Tuning a nanobody against ribosomal protein eL22

The target is large ribosomal subunit protein eL22: SSTIPPLLKKQSTKGGKKKKQILKFTLDCTHPVEDGIMDAANFEQFLQERIKVNGKAGNLGGGAIAIERSKSKITVTSEVPLSKRYLKYLTKKYLKKNNLRDWLRVVANTKESYELRYFQINQDEEEEEDED

The starting nanobody, numbered sequentially along its chain: QVQLQESGGGLVQAGSSLRLACAATGSFIEIVLGGWYRQAPGKQRGMVAIINESGSTLYADSVKGRFTISRDNAKNTVYLQMNSLKPEDTATYYCHARVSDEDNTDGELDRYWGQGTQVTVSS

The predicted pose of the binder on its target:
Amino acid sequence: SSTIPPLLKKQSTKGGKKKKQILKFTLDCTHPVEDGIMDAANFEQFLQERIKVNGKAGNLGGGAIAIERSKSKITVTSEVPLSKRYLKYLTKKYLKKNNLRDWLRVVANTKESYELRYFQINQDEEEEEDED
Amino acid sequence: QVQLQESGGGLVQAGSSLRLACAATGSFIEIVLGGWYRQAPGKQRGMVAIINESGSTLYADSVKGRFTISRDNAKNTVYLQMNSLKPEDTATYYCHARVSDEDNTDGELDRYWGQGTQVTVSS
């Protein structure tokens, strides 16, 4: 039988399986936790209860999302689409629920992470203008 | 260089009041978060009260209604007014501050502790 060049067939050319993409985001709560104003375990539990997958909260997508905490850093690992911005939104809701919005901002420090930083009147006003 | 100097501790009887002060020294510094922590013998250091730049405060449950934290920005000083003192308030009290200065360009706040002042409340 004739063979197709390897570039074209990849031969055994496989069916169109998508590569599994693992997303990993870190929420760094070190400063407020070490200062005693935030409980990292409580925040971890809040995330477990509130992250929605396909409109359903409370089961982390049947195991598609894993939440792990190492001291004051929380890592969210996802086998399904999960946006970094959604985690910012949930973190802000946690801060509001716990009366911490006057204290903490959720700041991106890398592409895959957020840090909770204390609000600074002059610097936070300047950053908000620049983000516009 | 930032230094925190505590004052106001002492030995008092239960029901008495004390006022602690913590002055931060350094050129062009600003206290972004000020606080008081305490450590009794054999215990871990724990938060008592904290205050931010806008004047928002948080207190440990054990001191709510009895202690008041305040600040004087012109003096870079944080105060803890302690009323209705109990023997269980006996501890070394430490001033804590996170500060900014003109060299802090990334929003990261340096953390400082005082050397501690003893508060002893006799029954």
């Amino acid at each position: 039988s004739s063979t197709i060049p390897p570039l074209l067939k990849k031969q055994s050319t496989k069916g169109g399986k998508k590569k599994k993409q693992i997303l990993k985001f870190t929420l760094d709560c070190t400063h407020p936790v070490e200062d005693g104003i935030m409980d990292a375990a409580n925040f971890e539990q809040f995330l477990q209860e509130r992250i929605k997958v396909n409109g359903k909260a409370g089961n982390l997508g049947g195991g598609a999302i894993a939440i792990e905490r190492s001291k004051s850093k929380i890592t969210v690992t996802s086998e399904v689409p999960l946006s970094k911005r959604y985690l910012k939104y949930l973190t802000k809701k946690y801060l509001k629920k716990n009366n911490l919005r006057d204290w903490l901002r959720v700041v991106a420090n890398t592409k895959e992470s957020y840090e909770l930083r204390y609000f600074q009147i002059n610097q936070d006003e300047e950053e908000e203008e620049d983000e516009d | 260089q930032v230094q925190l100097q505590e004052s106001g501790g002492g030995l008092v009887q239960a029901g008495s009041s004390l006022r602690l002060a913590c002055a931060a020294t350094g050129s062009f510094i600003e206290i972004v978060l000020g606080g008081w922590y305490r450590q009794a013998p054999g215990k871990q250091r724990g938060m008592v009260a904290i205050i931010n730049e806008s004047g928002s405060t948080l207190y440990a449950d054990s001191v709510k209604g009895r202690f008041t934290i305040s600040r004087d920005n012109a003096k870079n000083t944080v105060y803890l007014q302690m009323n209705s003192l109990k023997p269980e308030d006996t501890a070394t009290y430490y001033c804590h501050a996170r500060v900014s200065d003109e060299d802090n360009t990334d929003g990261e706040l340096d953390r400082y502790w005082g050397q501690g002042t003893q508060v002893t409340v006799s029954s």

All structures here are computer models, and every effect on binding is predicted from them rather than measured.

What do D106E and L109I do to the starting design? In the binder's CDR3 loop, the backbone of Asp106 hydrogen-bonds to target Arg117, while Leu109 rests against target Tyr118 and Gln120. Predicted affinity decreases, so the starting design remains the parent, the design on which new swaps are made. Glu106 finds no lasting partner, and Ile109 keeps only Tyr118. Either loss could be responsible.

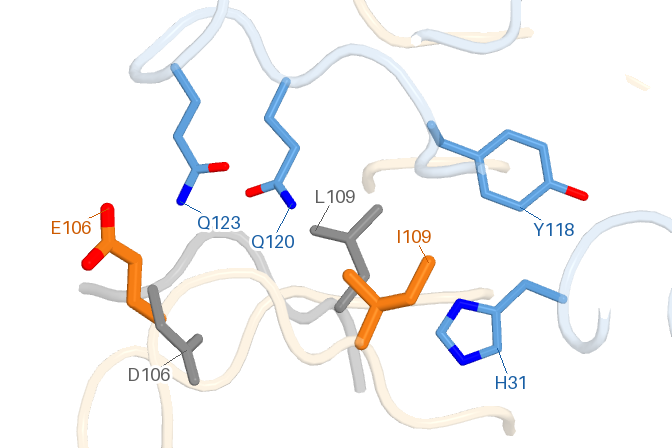
L109I and D106E near target Tyr118 and Gln120, with old side chains in gray, new ones in orange and target residues in blue. Throughout, dashed lines are the polar contacts of just the one model drawn; only those that persist from model to model count as bonds in the text.

How does a mutant with S56A and R98P fare? Ser56 in CDR2 touches target Trp103. Arg98 in CDR3 forms salt bridges with target Glu34 and Asp35 and lies against His31 and Tyr118. Predicted affinity decreases sharply, and the mutant cannot be placed reliably on the target. Proline removes a positive charge and constrains the backbone, making it the likelier culprit, though the swaps are not separated.

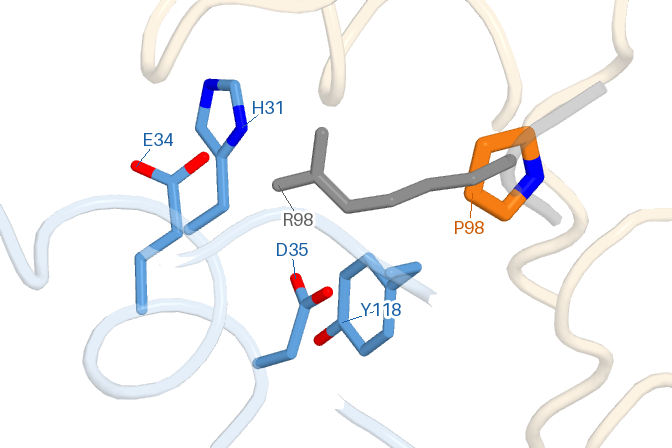
R98P overlaid on the parent's pose, with target His31, Glu34, Asp35 and Tyr118.

What about V32D with E108G? Val32 in CDR1 contacts target Gln120, and Glu108 in CDR3 sits near the similarly charged target Glu115. The result is a large decrease in predicted affinity, with no dependable model of the complex. Any relief from charge repulsion may be outweighed by burying an aspartate or loosening the loop with glycine.

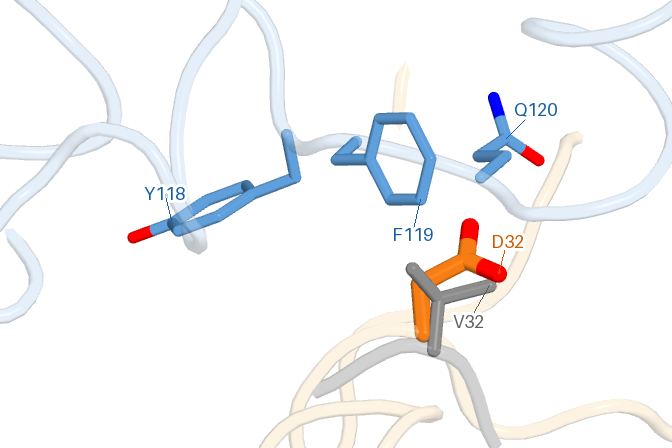
V32D overlaid on the parent's pose, beside target Tyr118, Phe119 and Gln120.

What happens with E53L alone? Glu53 in CDR2 lies against target Ile121 and hydrogen-bonds to its backbone. Predicted affinity increases greatly, and this mutant becomes the parent. Leu53 nestles against both Gln120 and Ile121. A nonpolar side chain probably suits this spot better than a charge that must shed water, even though the backbone bond is lost, as is one between binder His96 and target Asp35.

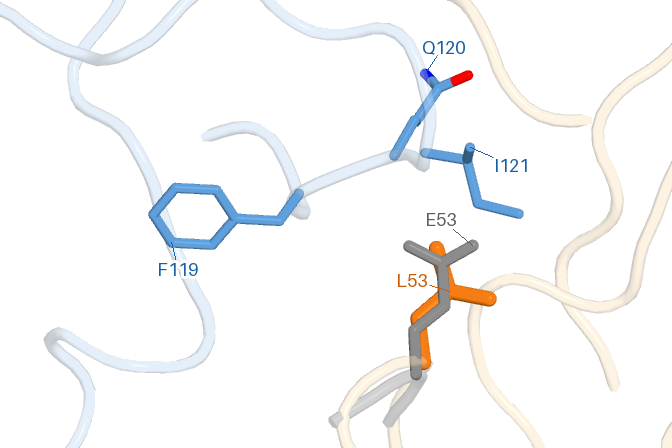
E53L beside target Phe119, Gln120 and Ile121.

How does the new parent respond to V32T and H96E? Binder Val32 meets target Gln120, while His96 in CDR3 now only grazes target Asp35. Predicted affinity decreases steeply, and the binding geometry becomes uncertain. Glu96 would put one acid beside another, and Thr32 adds polarity to a packing contact, so both are plausible causes.

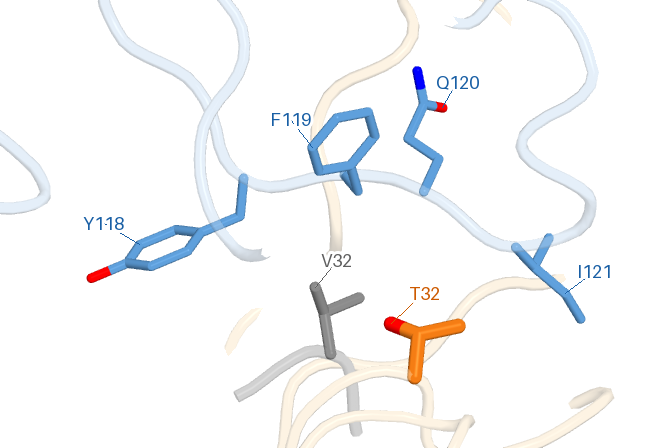
V32T with target Tyr118, Phe119, Gln120 and Ile121.

What does R98Y change? Binder Arg98 pairs with target Glu34 and Asp35, hydrogen-bonds to His31 and touches Tyr118. This single swap brings a large decrease in predicted affinity. Tyr98 still reaches Tyr118 and hydrogen-bonds to Asp35, but it cannot form salt bridges. Binder Ser56 also loses target Asp102 and Trp103, and binder Leu109 loses Tyr118. The acidic patch appears to need a positive charge here.

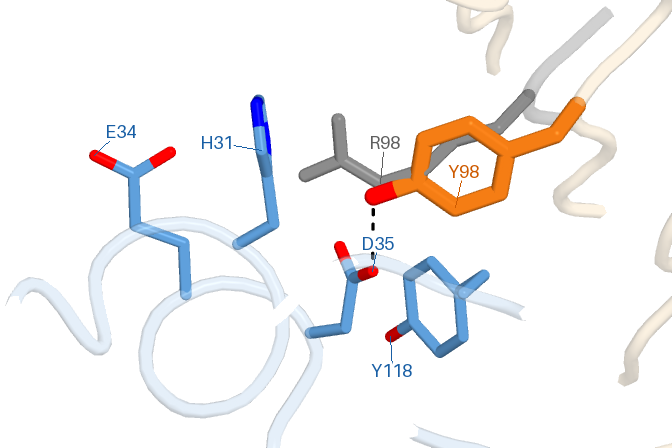
R98Y among target His31, Glu34, Asp35 and Tyr118.

Where do E30I and H96N lead? Glu30 in CDR1 touches target Ile121 and bonds to its backbone, while binder His96 brushes target Asp35. Predicted affinity is essentially unchanged, and the parent stays. Ile30 makes no consistent contact, and Asn96 is as marginal as the histidine, suggesting that neither position contributes much.

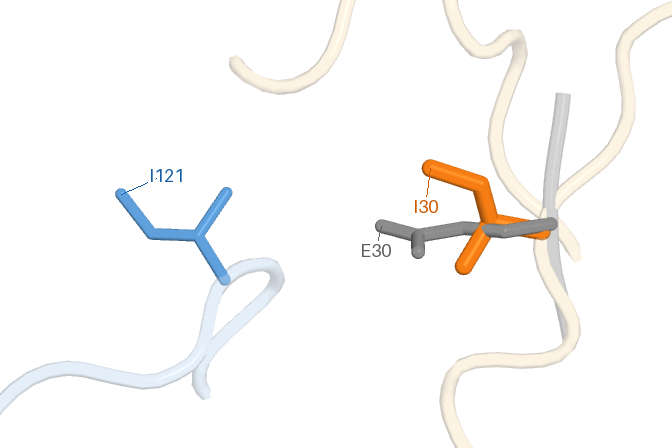
E30I near target Ile121.

What comes of S56N and L58K in CDR2? Ser56 hydrogen-bonds to target Asp102 and touches Trp103, and Leu58 lies against target Ile37 and Trp103. Predicted affinity increases, and both swaps are carried forward. Asn56 keeps Trp103 but gives up the hydrogen bond. Lys58 retains the leucine's contacts, adds target Leu100 and bonds to the backbone of target Asn99. Lysine's long carbon stem and polar tip may explain the gain, although it is not tested alone.

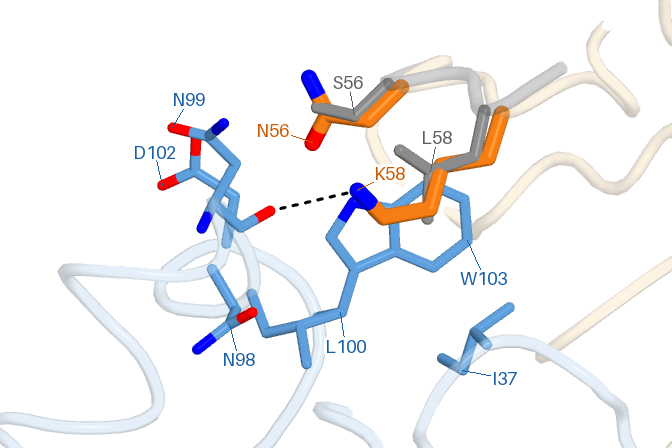
L58K and S56N with target Ile37, Asn99, Leu100, Asp102 and Trp103.

What is the effect of G107N? Gly107 in CDR3 uses its backbone to hydrogen-bond to target Gln120. The swap decreases predicted affinity. Asn107 also bonds to Gln120 and adds contact with target Arg117, so the local contacts do not explain the result. The loop may depend on glycine's flexibility, and binder Arg111 does lose its salt bridge to target Asp35.

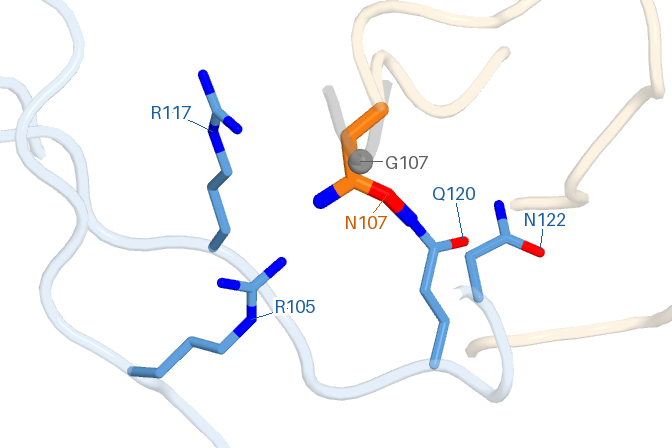
G107N near target Arg105, Arg117, Gln120 and Asn122.

How do T57A and R111K play out? Thr57 in CDR2 skims target Trp103, while Arg111 in CDR3 lies along target Glu34 and forms salt bridges with it and Asp35. Predicted affinity decreases. Ala57 remains peripheral, and Lys111 keeps only the salt bridge to Glu34. Arginine's broad charged group probably covers this acidic surface better, though a cost from T57A cannot be excluded.

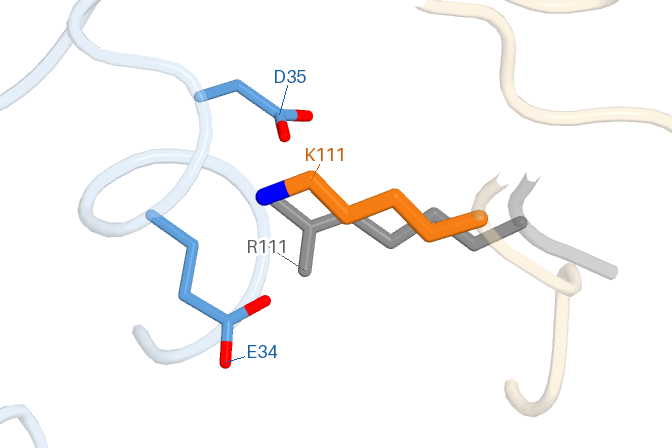
R111K beside target Glu34 and Asp35.

What if R111K is paired with I50G instead? Binder Arg111 engages those same acids, and Ile50 in CDR2 sits against target Ile37 and Trp103. This time the decrease in predicted affinity is large. Lys111 again bridges only to Glu34, and Gly50 hardly reaches Trp103. Binder Lys58 loses its bond to target Asn99, while binder Met47 picks up target Gly36. Comparison with the previous mutant suggests that emptying the hydrophobic contact at position 50 adds to the damage.

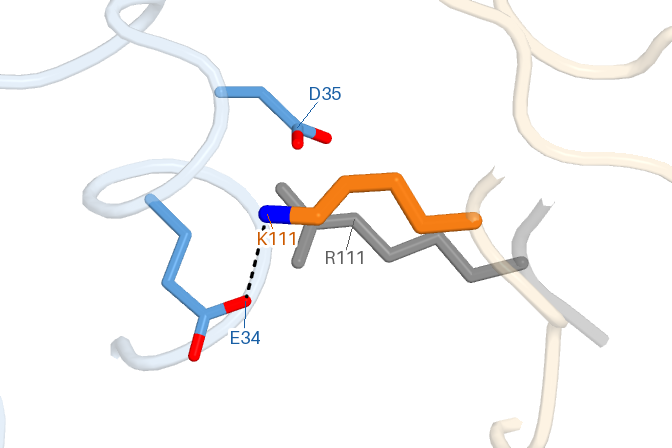
R111K in this mutant, with target Glu34 and Asp35.

What follows from L33I and R98I? Leu33 in CDR1 contacts target Asp35, Trp103 and Tyr118, and binder Arg98 engages target His31, Glu34, Asp35 and Tyr118. Predicted affinity decreases markedly. Ile33 loses Asp35, and Ile98 keeps only Tyr118. Binder Arg111 gains His31, but binder Lys58 and Asp106 both lose contacts. As with R98Y, the missing positive charge is a likely cause.

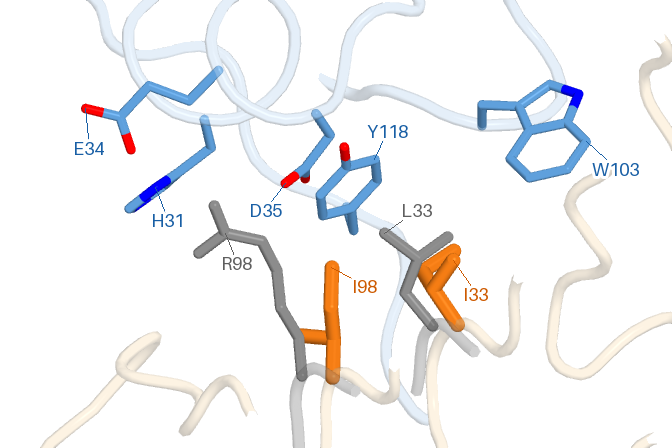
R98I and L33I among target His31, Glu34, Asp35, Trp103 and Tyr118.

How does I50Y compare with the parent? Binder Ile50 rests on the nonpolar side chains of target Ile37 and Trp103. Tyrosine greatly decreases predicted affinity. It keeps both partners, touches target Asp35 and bonds to its backbone, but the binder's framework Tyr37 stops packing against Asp35. The larger ring may crowd its neighbor. Taken with the glycine mutant, this suggests a site sized for a medium side chain.

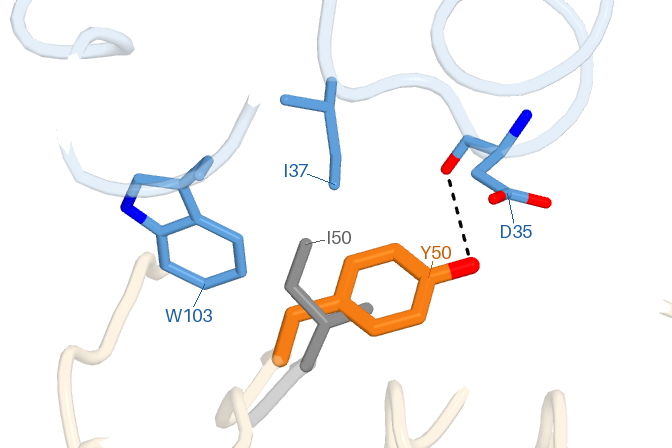
I50Y with target Asp35, Ile37 and Trp103.

What do N52S and L53Y bring to CDR2? Asn52 hydrogen-bonds to the backbone of target Asp102 and touches Trp103, while Leu53 meets target Gln120 and Ile121. A large decrease in predicted affinity follows. Ser52 keeps Trp103 but loses the bond, and Tyr53 adds target Phe119. Elsewhere in the binder, Glu30 and Ile50 gain contacts while Lys58 and Leu109 lose some. Serine may be too short or tyrosine too bulky.

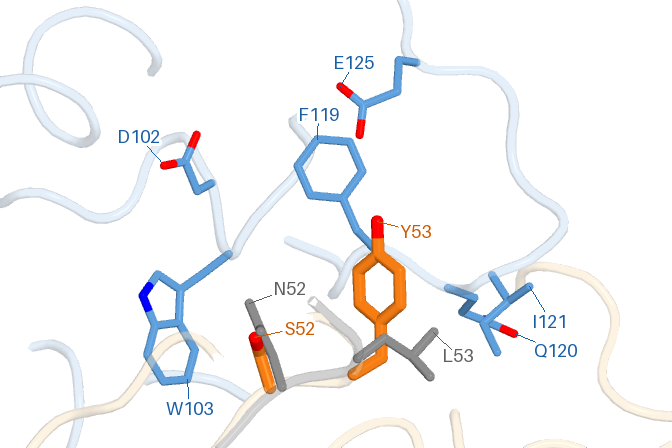
L53Y and N52S near target Asp102, Trp103, Phe119, Gln120 and Ile121.

And L33D with L53V? Binder Leu33 lies among target Asp35, Trp103 and Tyr118, and binder Leu53 covers target Gln120 and Ile121. Predicted affinity decreases sharply, and no trustworthy arrangement of the complex emerges. Aspartate would put a charge between aromatic rings and next to another acid, which seems unfavorable, and the shorter valine may also weaken packing.

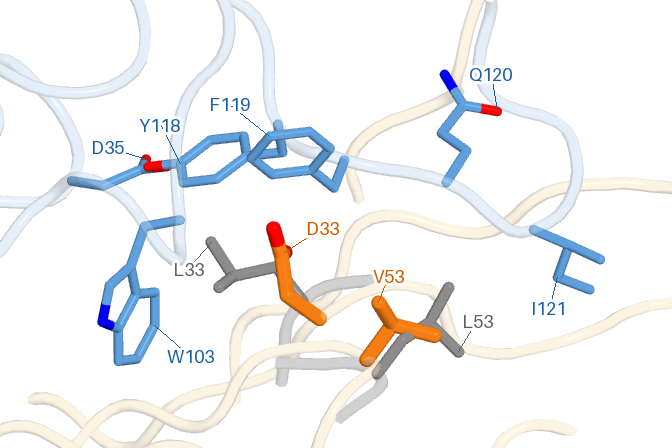
L53V and L33D overlaid on the parent's pose, with target Asp35, Trp103, Tyr118, Gln120 and Ile121.

What happens when L33V comes with S100Q? Binder Leu33 touches target Asp35, Trp103 and Tyr118, while Ser100 in CDR3 scarcely reaches target Gln120. Predicted affinity increases, making this mutant the parent. Val33 keeps only Tyr118, but Gln100 lies against target Gln120 and Ile121, hydrogen-bonding to the former and to the backbone of the latter. Binder Glu108 gains a salt bridge to target Arg117 and binder Met47 meets target Gly36, while binder Arg111 lets go of Asp35. Glutamine's longer reach plausibly drives the gain, but neither swap is tested alone.

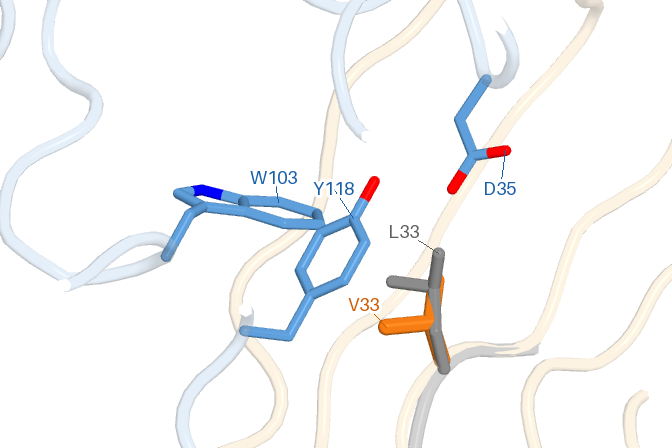
L33V beside target Asp35, Trp103 and Tyr118.

How does this parent take I50G and N52Y? Binder Ile50 contacts target Ile37 and Trp103, and binder Asn52 touches Trp103 and bonds to the backbone of target Asp102. Predicted affinity decreases greatly, leaving the nanobody's placement unclear. Glycine probably opens a gap, while tyrosine is unlikely to reproduce asparagine's compact hydrogen bond.

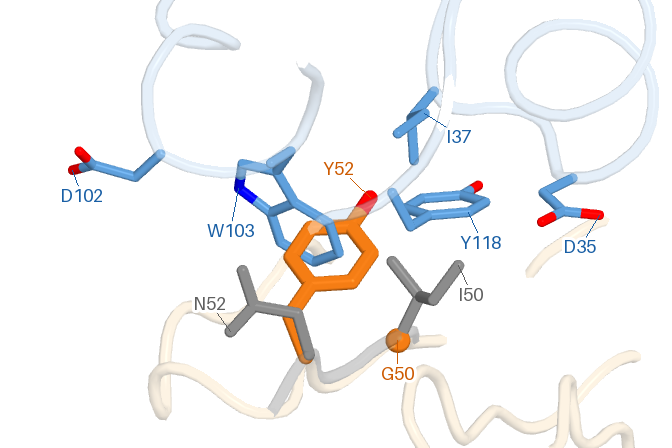
N52Y and I50G overlaid on the parent's pose, with target Ile37, Asp102 and Trp103.

The best design carries L33V, E53L, S56N, L58K and S100Q. Its predicted affinity is far higher than that of the start, and its interface is modelled with confidence.

Its sequence is: QVQLQESGGGLVQAGSSLRLACAATGSFIEIVVGGWYRQAPGKQRGMVAIINLSGNTKYADSVKGRFTISRDNAKNTVYLQMNSLKPEDTATYYCHARVQDEDNTDGELDRYWGQGTQVTVSS

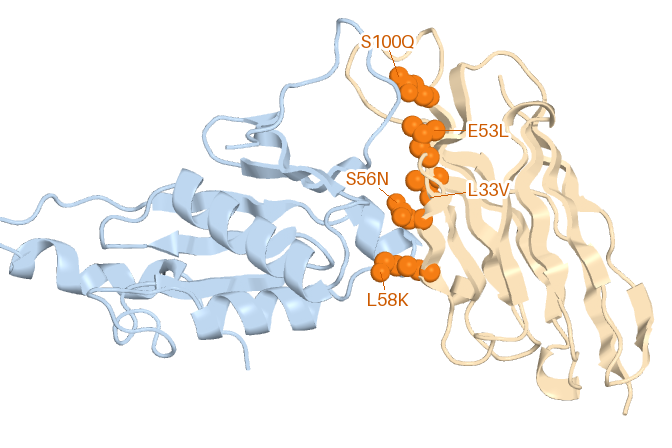
The final complex, with the target in pale blue, the binder in pale orange and side chains that differ from the start as orange spheres.

Against eL22, the predictions favor positive charge facing target Glu34 and Asp35: arginine at binder position 98 above all, and probably at 111, with binder Tyr37 bonding to the Asp35 backbone. Around target Ile37 and Trp103, they favor a medium hydrophobic side chain at binder position 50, a compact hydrogen-bonding asparagine at 52 and a long lysine at 58, alongside Asn56. Along target Tyr118 to Ile121, they favor leucine at binder position 53, modest nonpolar side chains at 32, 33 and 109, glycine at 107 and a glutamine at 100 that reaches the target backbone.

The predictions disfavor removing the charge at binder position 98, making position 50 either empty or aromatic, and placing acids at 32, 33, 53 or 96, though several of these warnings rest on paired swaps.